# Mutating a nanobody against an Xre/MbcA/ParS-like antitoxin

The target was the antitoxin Xre/MbcA/ParS-like toxin-binding domain-containing protein from Lysobacter ruishenii.

Target sequence: MDGADGTASEVAPGEVLAKAVGRAAAWLGLSDQELLQALELQAPSGELEAGSTAWHSALSLIHLAYRLEHLAGDQHGAQQWLRGSNVGLGRPPIERLVEPGGASALLDYTHTFYR

Starting nanobody, numbered sequentially along the chain: DVQLQESGGGLVQAGGSLRLSCAASGSIFMMIAMGWWRQAPGKEREFVARITTDETTQLADSVKGRFTISIDSAENTLALQMNRLKPEDTAVYYCFAILDRRYWGQGTQVTVSS

Predicted complex (target, then binder):
Amino acid sequence: MDGADGTASEVAPGEVLAKAVGRAAAWLGLSDQELLQALELQAPSGELEAGSTAWHSALSLIHLAYRLEHLAGDQHGAQQWLRGSNVGLGRPPIERLVEPGGASALLDYTHTFYR
Amino acid sequence: DVQLQESGGGLVQAGGSLRLSCAASGSIFMMIAMGWWRQAPGKEREFVARITTDETTQLADSVKGRFTISIDSAENTLALQMNRLKPEDTAVYYCFAILDRRYWGQGTQVTVSS
Repeated sequence: MDGADGTASEVAPGEVLAKAVGRAAAWLGLSDQELLQALELQAPSGELEAGSTAWHSALSLIHLAYRLEHLAGDQHGAQQWLRGSNVGLGRPPIERLVEPGGASALLDYTHTFYR
Repeated sequence: DVQLQESGGGLVQAGGSLRLSCAASGSIFMMIAMGWWRQAPGKEREFVARITTDETTQLADSVKGRFTISIDSAENTLALQMNRLKPEDTAVYYCFAILDRRYWGQGTQVTVSS
């Protein structure tokens, strides 16, 4: 596919993104509090402001869920990966996920460590 | 890192129907949006239909009432049901998906003869 199709921003509307990240978080087995922490939000939001920290973190979290399904093979495997020991990280990935920048960091980790 | 593959294209007489499918390399459950564009010979690529994660759909005016877009989560496929086809619908149809960016399939030819 040539670059003409990729030049327009493919940014999802903030309301659509809020729904999408909620679905991904539920699939990953995150609690409401864990999702808020991962998005660096104080309270649930039905719409994410474009360019905000929450907006970027939501995209990373959705992409991470997509990669984990592929790498782990199914929902259970993805959930176990998040909560189990991880030698490369030195701690369970969920502990990193709920820290600032966690979704992006874990996404980068999956690209580096698992290819 | 999304690979998309269209199927179901072919030759059909005007007034007929076709159903296109798009299979993805990973779970379409995670996609923010999926949809279809088409390109007729000598023309620019044209939006056809989109479905977002909340299952809201949007269709181009030229296909409203004739085409229906849907997701089959069990089969992990996106579908485009095309009814009452016209010669003007002749084009290569491309599946797209939005995750971190827009990804495209390779396209499937639909030819509608009069």

All structures and binding outcomes described here were predicted, not measured.

## CDR1 and CDR2 around target R23

The first mutant carried F29W in CDR1. The binder's F29 had rested against target R23 and W27 and made a backbone hydrogen bond to R23. Predicted affinity was much lower. W29 still touched both residues, but the hydrogen bond was gone and the nanobody had shifted, suggesting that the larger ring did not fit these surroundings. The starting sequence remained the working design.

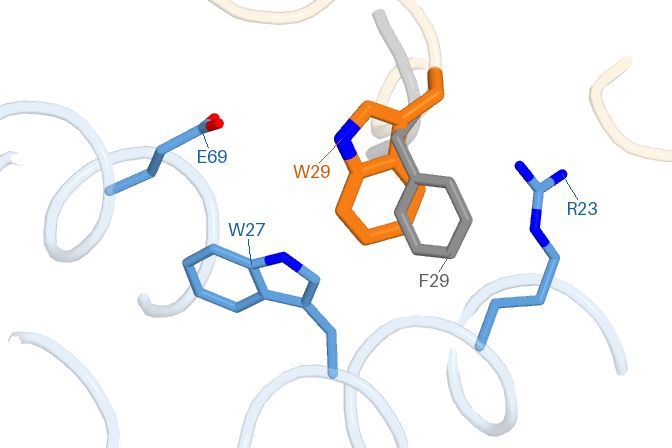
F29W beside target R23, W27 and E69, with the old side chain in gray, the new one in orange and target residues in blue. Here and below, any dashes link polar atoms that lie close in one sampled model; the description keeps to bonds found in a majority of the models.

Next came A33E+T53A. In CDR1, A33 had no consistent target contact, while T53 in CDR2 lay against target K19 and A20 and hydrogen-bonded to R23. The modelled interface improved, and both mutations entered the working design. E33 only grazed target V11, and the smaller A53 rested on A20. These contacts did not explain the gain, and neither mutation could be credited alone.

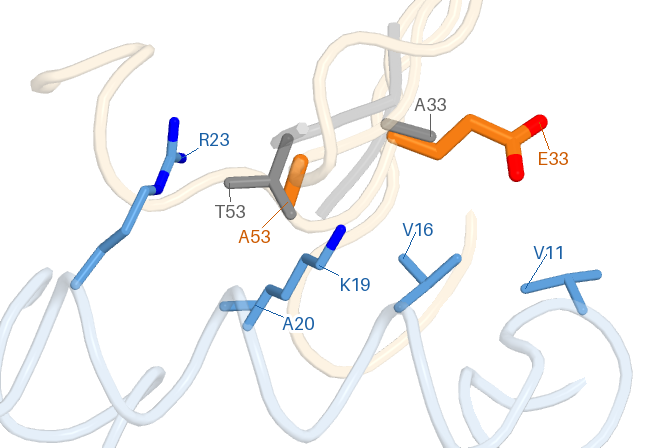
T53A and A33E with target V11, V16, K19, A20 and R23.

F29W was then tried on this background, where F29 still met target R23 and W27. The predicted effect was negative, and phenylalanine stayed. W29 kept both contacts and the backbone hydrogen bond, and binder D1 gained interactions with target H63 and R67, but binder M30 lost touch with target A24. The bulkier ring may have disturbed its neighbor.

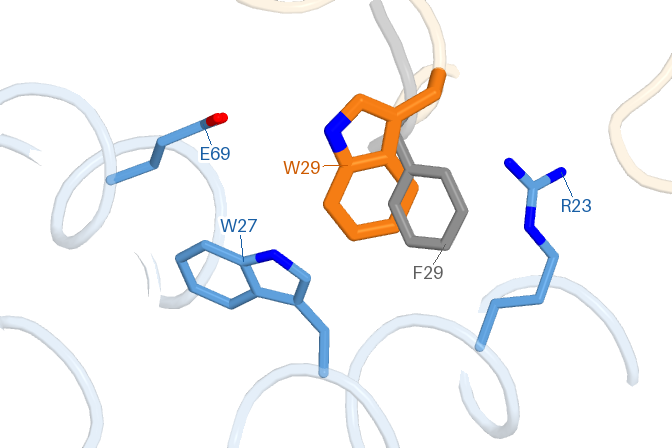
F29W near target R23, W27 and E69.

## The CDR loops at target W27, I62 and H63

D100T changed a CDR3 aspartate that leaned on target H63. The calculation disfavored it. T100 touched the same histidine, so the contacts offered no clear reason why exchanging a charge for a branched, neutral side chain was unhelpful here.

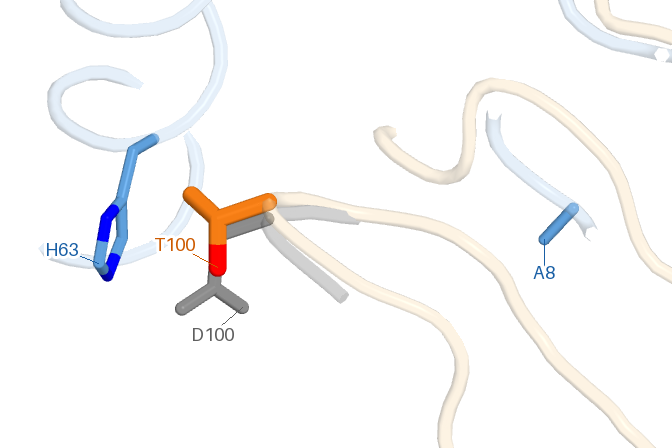
D100T with target A8 and H63.

F29P+T52S altered the CDR1 ring lying on target R23 and W27 and a CDR2 threonine touching target V16. The modelled interface deteriorated sharply, and the nanobody could no longer be placed reliably. Proline removes both the aromatic ring and the backbone amide hydrogen, while serine lacks threonine's methyl group. Either change could have contributed.

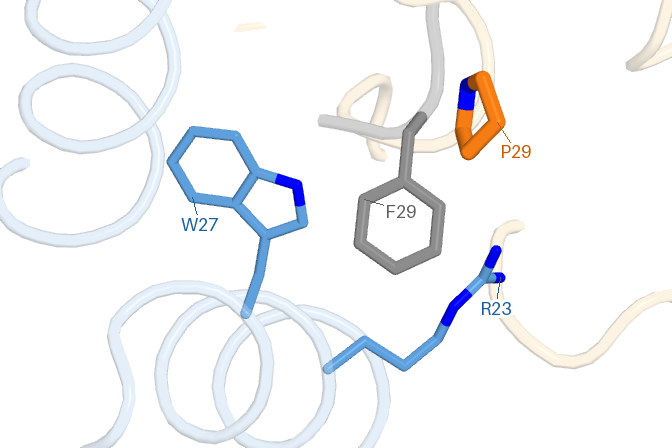
F29P with target R23 and W27.

In D54R+L99D, the original binder residues contacted target K19 from CDR2 and target I62, H63 and Y66 from CDR3, respectively. Predicted affinity was far lower, with no dependable binding arrangement. Arginine may have been repelled by the lysine, and burying an aspartate where leucine had fitted was probably costly, but the two effects were not separated.

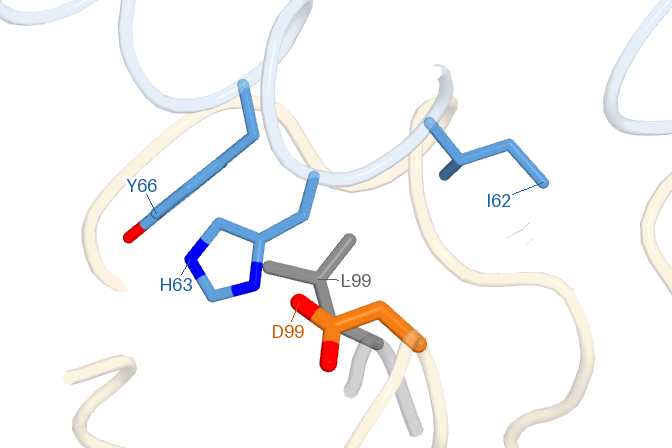
L99D beside target I62, H63 and Y66.

F29N+R102I replaced the ring against target R23 and W27 along with a CDR3 arginine that brushed target D5, G6 and V11. This mutant was strongly disfavored by the calculation, which gave no trustworthy complex. A small polar asparagine would cover little of the target's tryptophan, a plausible cause, although losing the arginine may also have mattered.

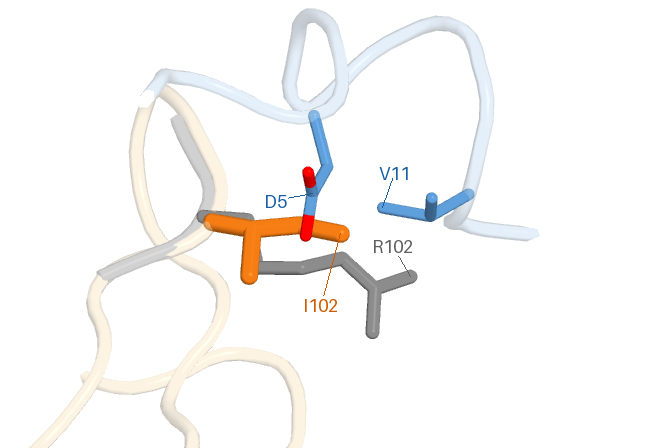
R102I near target D5 and V11, with the mutant superimposed on the earlier design's pose.

I32R changed a CDR1 isoleucine nestled against target L17 and I62. The predicted effect was strongly negative, and the binder's position became uncertain. This single mutation allowed a more direct inference: the aliphatic patch probably could not accommodate a long side chain whose charge needs water or a polar partner.

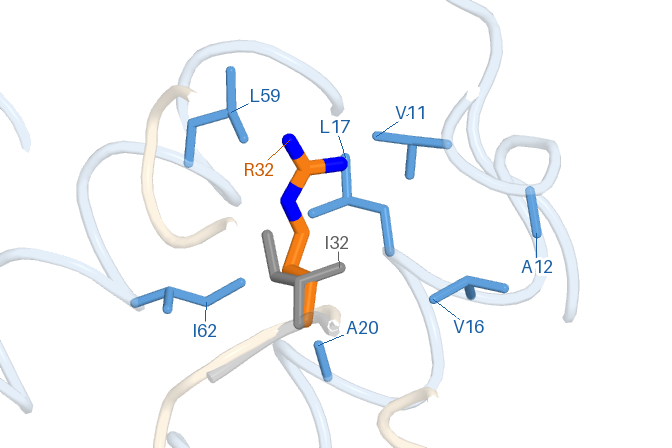
I32R among target V16, L17, A20, L59 and I62.

F29N+L99F combined changes at the binder's contact with target R23 and W27 and its contact with I62, H63 and Y66. The modelled interface deteriorated severely, leaving no reliable placement to inspect. Phenylalanine kept position 99 hydrophobic but may have crowded it. Because F29N had appeared in another heavily disfavored pair, L99F could not be blamed on its own.

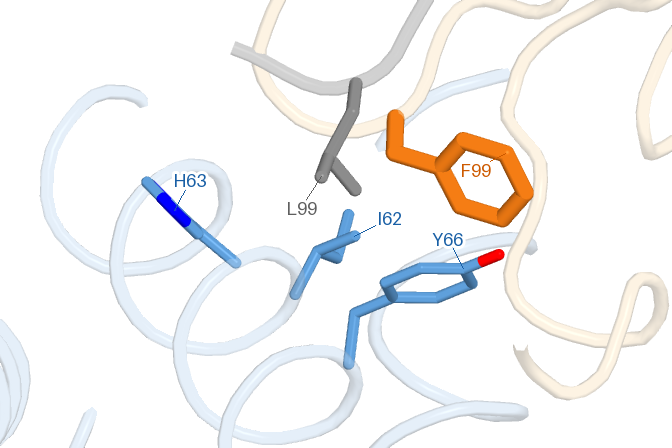
L99F with target I62, H63 and Y66.

## Around target Y66 and the N-terminal segment

The working design, still carrying only A33E+T53A, next received G26F+R102Y. G26 in CDR1 had made a backbone hydrogen bond to target Y66, and binder R102 had skimmed target D5, G6 and V11. Predicted affinity was much lower. F26 touched Y66 without that bond, while Y102 lay against target E10 and bonded to it backbone to backbone. The nanobody moved, gaining hydrogen bonds to target Y66 and E69 but separating binder I32 from target I62 and binder L99 from target H63. The new bonds apparently did not repay the lost packing.

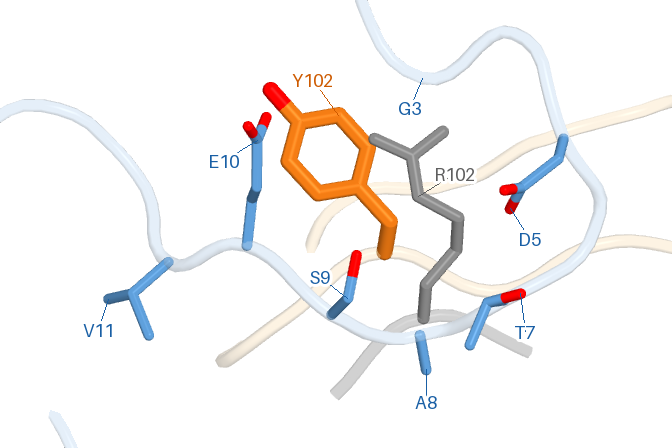
R102Y alongside target D5, A8, S9, E10 and V11.

F29L+I98T changed the ring on target R23 and W27 and a CDR3 isoleucine resting on target A8 and V11. The calculation disfavored the pair. L29 retained the backbone hydrogen bond to R23 but lost the packing against both residues, and T98 made only glancing contact with V11. Reduced nonpolar coverage at either site was a likely cause.

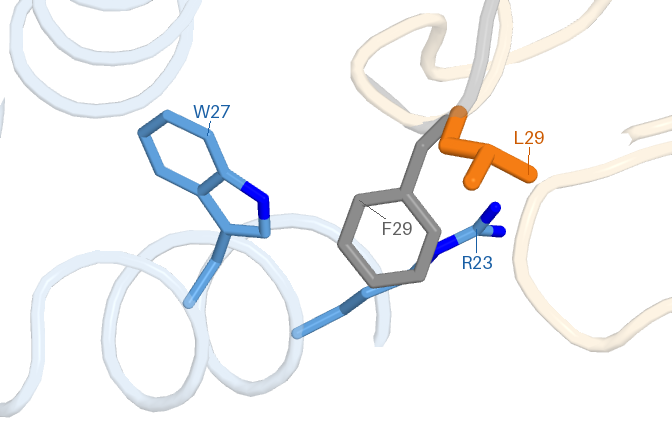
F29L with target R23 and W27.

L99I exchanged the leucine against target I62, H63 and Y66 for its isomer. The predicted effect was negative. I99 reached the same residues, but the binder shifted, with its D1 and D100 hydrogen-bonding to target H63 and D1 forming a salt bridge to target R67. Branching closer to the backbone may have spoiled the fit despite these additions.

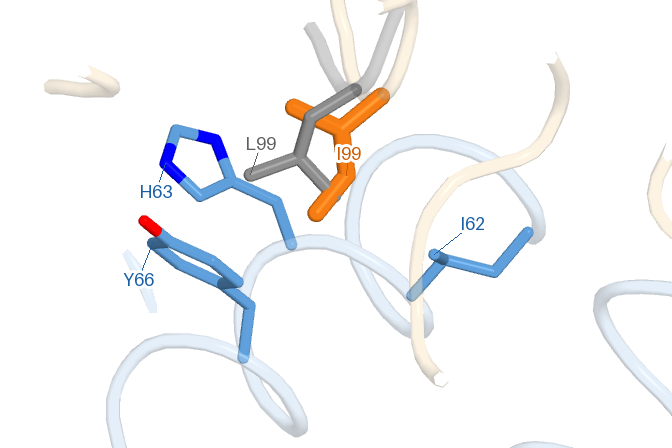
L99I against target I62, H63 and Y66.

G26N+L99M altered the glycine bonded through its backbone to target Y66 and the leucine touching I62, H63 and Y66. The modelled interface deteriorated greatly. N26 lay against Y66 and hydrogen-bonded to target E69 instead, while M99 kept only Y66. In the shifted complex, binder S27 also bonded to E69, and binder E55 formed a salt bridge with target R23. Again, extra polar links seemed a poor substitute for the original fit.

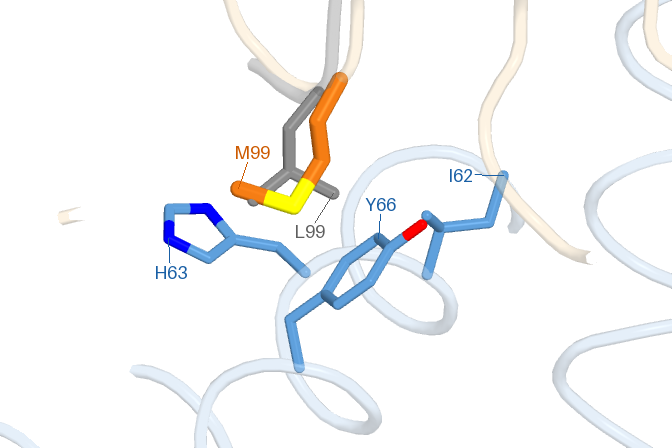
L99M beside target I62, H63 and Y66.

## The target surface from L17 and A20 to E69

A53P+I98Y replaced a CDR2 alanine on target A20 and the CDR3 isoleucine on target A8 and V11. Predicted affinity was lower. P53 met target R23, and Y98 scarcely reached target L59. The repositioned binder gained contacts from D1 to target H63 and from I32 to target A20. However, it lost the backbone hydrogen bonds of G26 and F29 and the contact between T52 and target V16, which may have outweighed those gains.

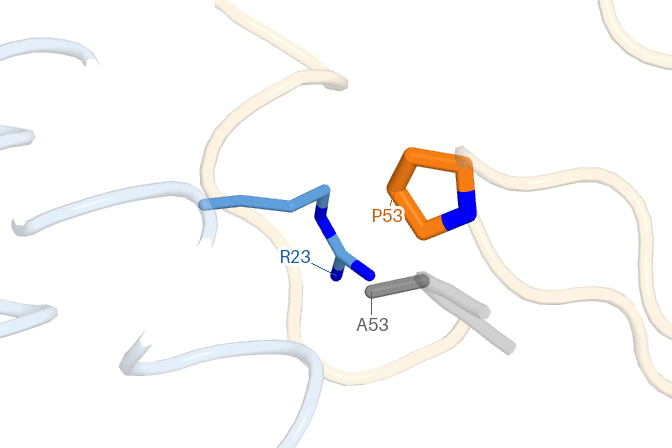
A53P near target R23, with the old binder superimposed on the new pose.

M30R+A53Y changed the CDR1 methionine lying among target A24, W27, A65 and Y66, together with the alanine on target A20. The predicted effect was negative. R30 kept all but A24 and formed a salt bridge to target E69, Y53 spread over target V16, K19 and R23, and binder D1 engaged target H63 and R67. Yet binder F29 lost its hold on R23 and W27, suggesting that one or both larger side chains had displaced it.

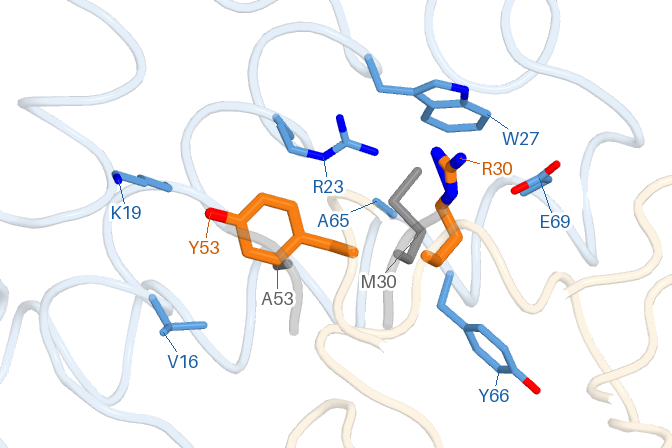
M30R and A53Y with target V16, K19, R23, W27, A65, Y66 and E69.

M30F+D100T changed the same methionine and the CDR3 aspartate against target H63. The calculation favored this mutant, which became the working design. F30 preserved the methionine's contacts and extended to target E69, while T100 touched target L59 and H63 and hydrogen-bonded to the histidine. A rigid aromatic ring plausibly suited the space between W27 and Y66. D100T alone had been disfavored, so the gain appeared to need F30, either by itself or in cooperation with T100.

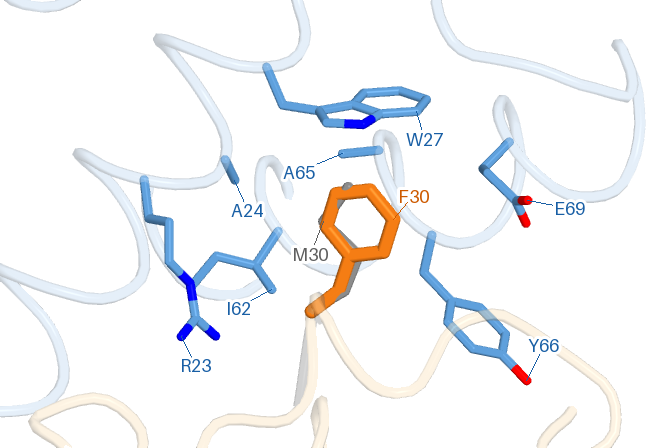
M30F among target A24, W27, A65, Y66 and E69.

With F30 and T100 in place, F29W was introduced where F29 still lay on target R23 and W27 and bonded to R23 through the backbone. Predicted affinity was higher, and W29 joined the working design. It retained those interactions. Elsewhere, binder D1 reached target H111, binder S25 made a backbone hydrogen bond to target H70, and binder Y103 met target H63, while binder A53 let go of A20 and R23. The preceding pair of mutations had probably changed the seating enough to accommodate a ring that was twice disfavored before.

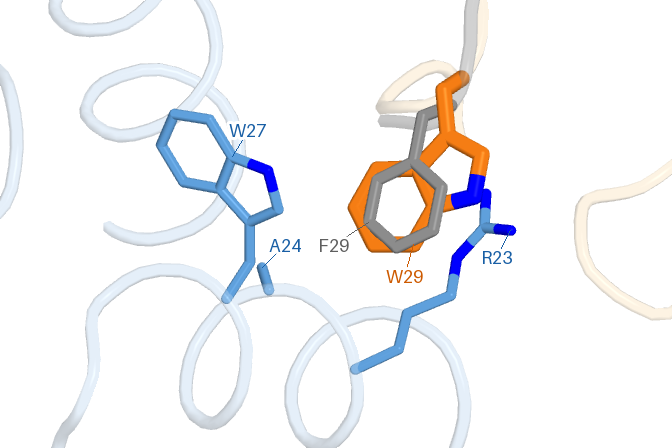
F29W with target R23, A24 and W27.

I32V trimmed one carbon from the CDR1 side chain against target L17 and I62. Predicted affinity was essentially unchanged, and the working design kept isoleucine. V32 held both contacts, and binder T52 regained target V16. The patch seemed to tolerate a slightly smaller side chain that remained nonpolar.

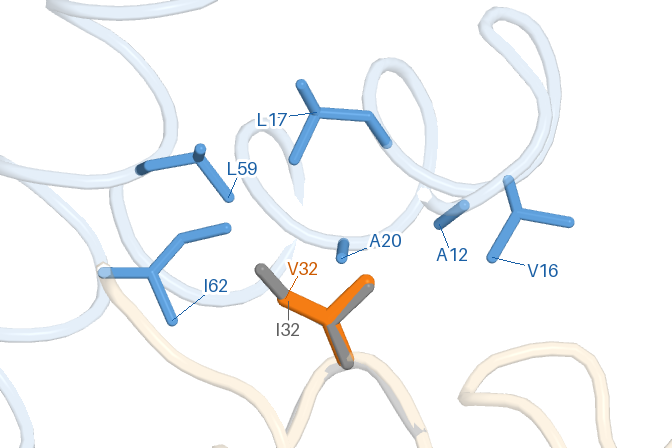
I32V among target V16, L17, A20, L59 and I62.

## The interface as a whole

The best design carried F29W+M30F+A33E+T53A+D100T. Its interface was modelled with confidence, and its predicted affinity was far higher than that of the starting nanobody.

Final sequence: DVQLQESGGGLVQAGGSLRLSCAASGSIWFMIEMGWWRQAPGKEREFVARITADETTQLADSVKGRFTISIDSAENTLALQMNRLKPEDTAVYYCFAILTRRYWGQGTQVTVSS

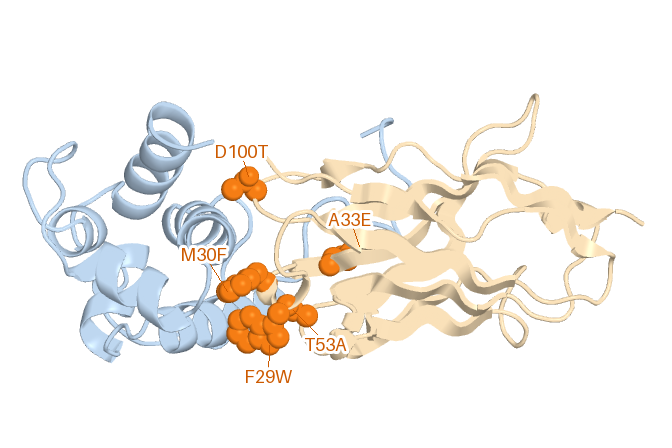
The final complex, with the target in pale blue, the binder in pale orange and side chains that differ from the start as orange spheres.

The predictions favored a binder that covered the target's helices with closely fitting nonpolar side chains from CDR1 and CDR3. They preferred an aromatic ring at binder position 29 against target R23 and W27, with tryptophan favored only once F30 and T100 were present. Phenylalanine suited position 30, among target W27, A65, Y66 and E69, when paired with a threonine at 100 that hydrogen-bonded to target H63. Position 32 accepted isoleucine or valine against target L17 and I62, and no mutant that replaced leucine at 99, beside target H63 and Y66, did as well.

Around this core, binder S25 and G26 hydrogen-bonded to target Y66, binder V2 and M31 rested against that tyrosine, and binder D1 engaged target H63, R67 and H111. The calculations argued against arginine at 32 and, less certainly because the evidence came from paired mutations, against nonaromatic residues at 29, charges at 30 or 99, and replacing G26 or I98. They also disfavored added hydrogen bonds and salt bridges that came at the expense of the central packing.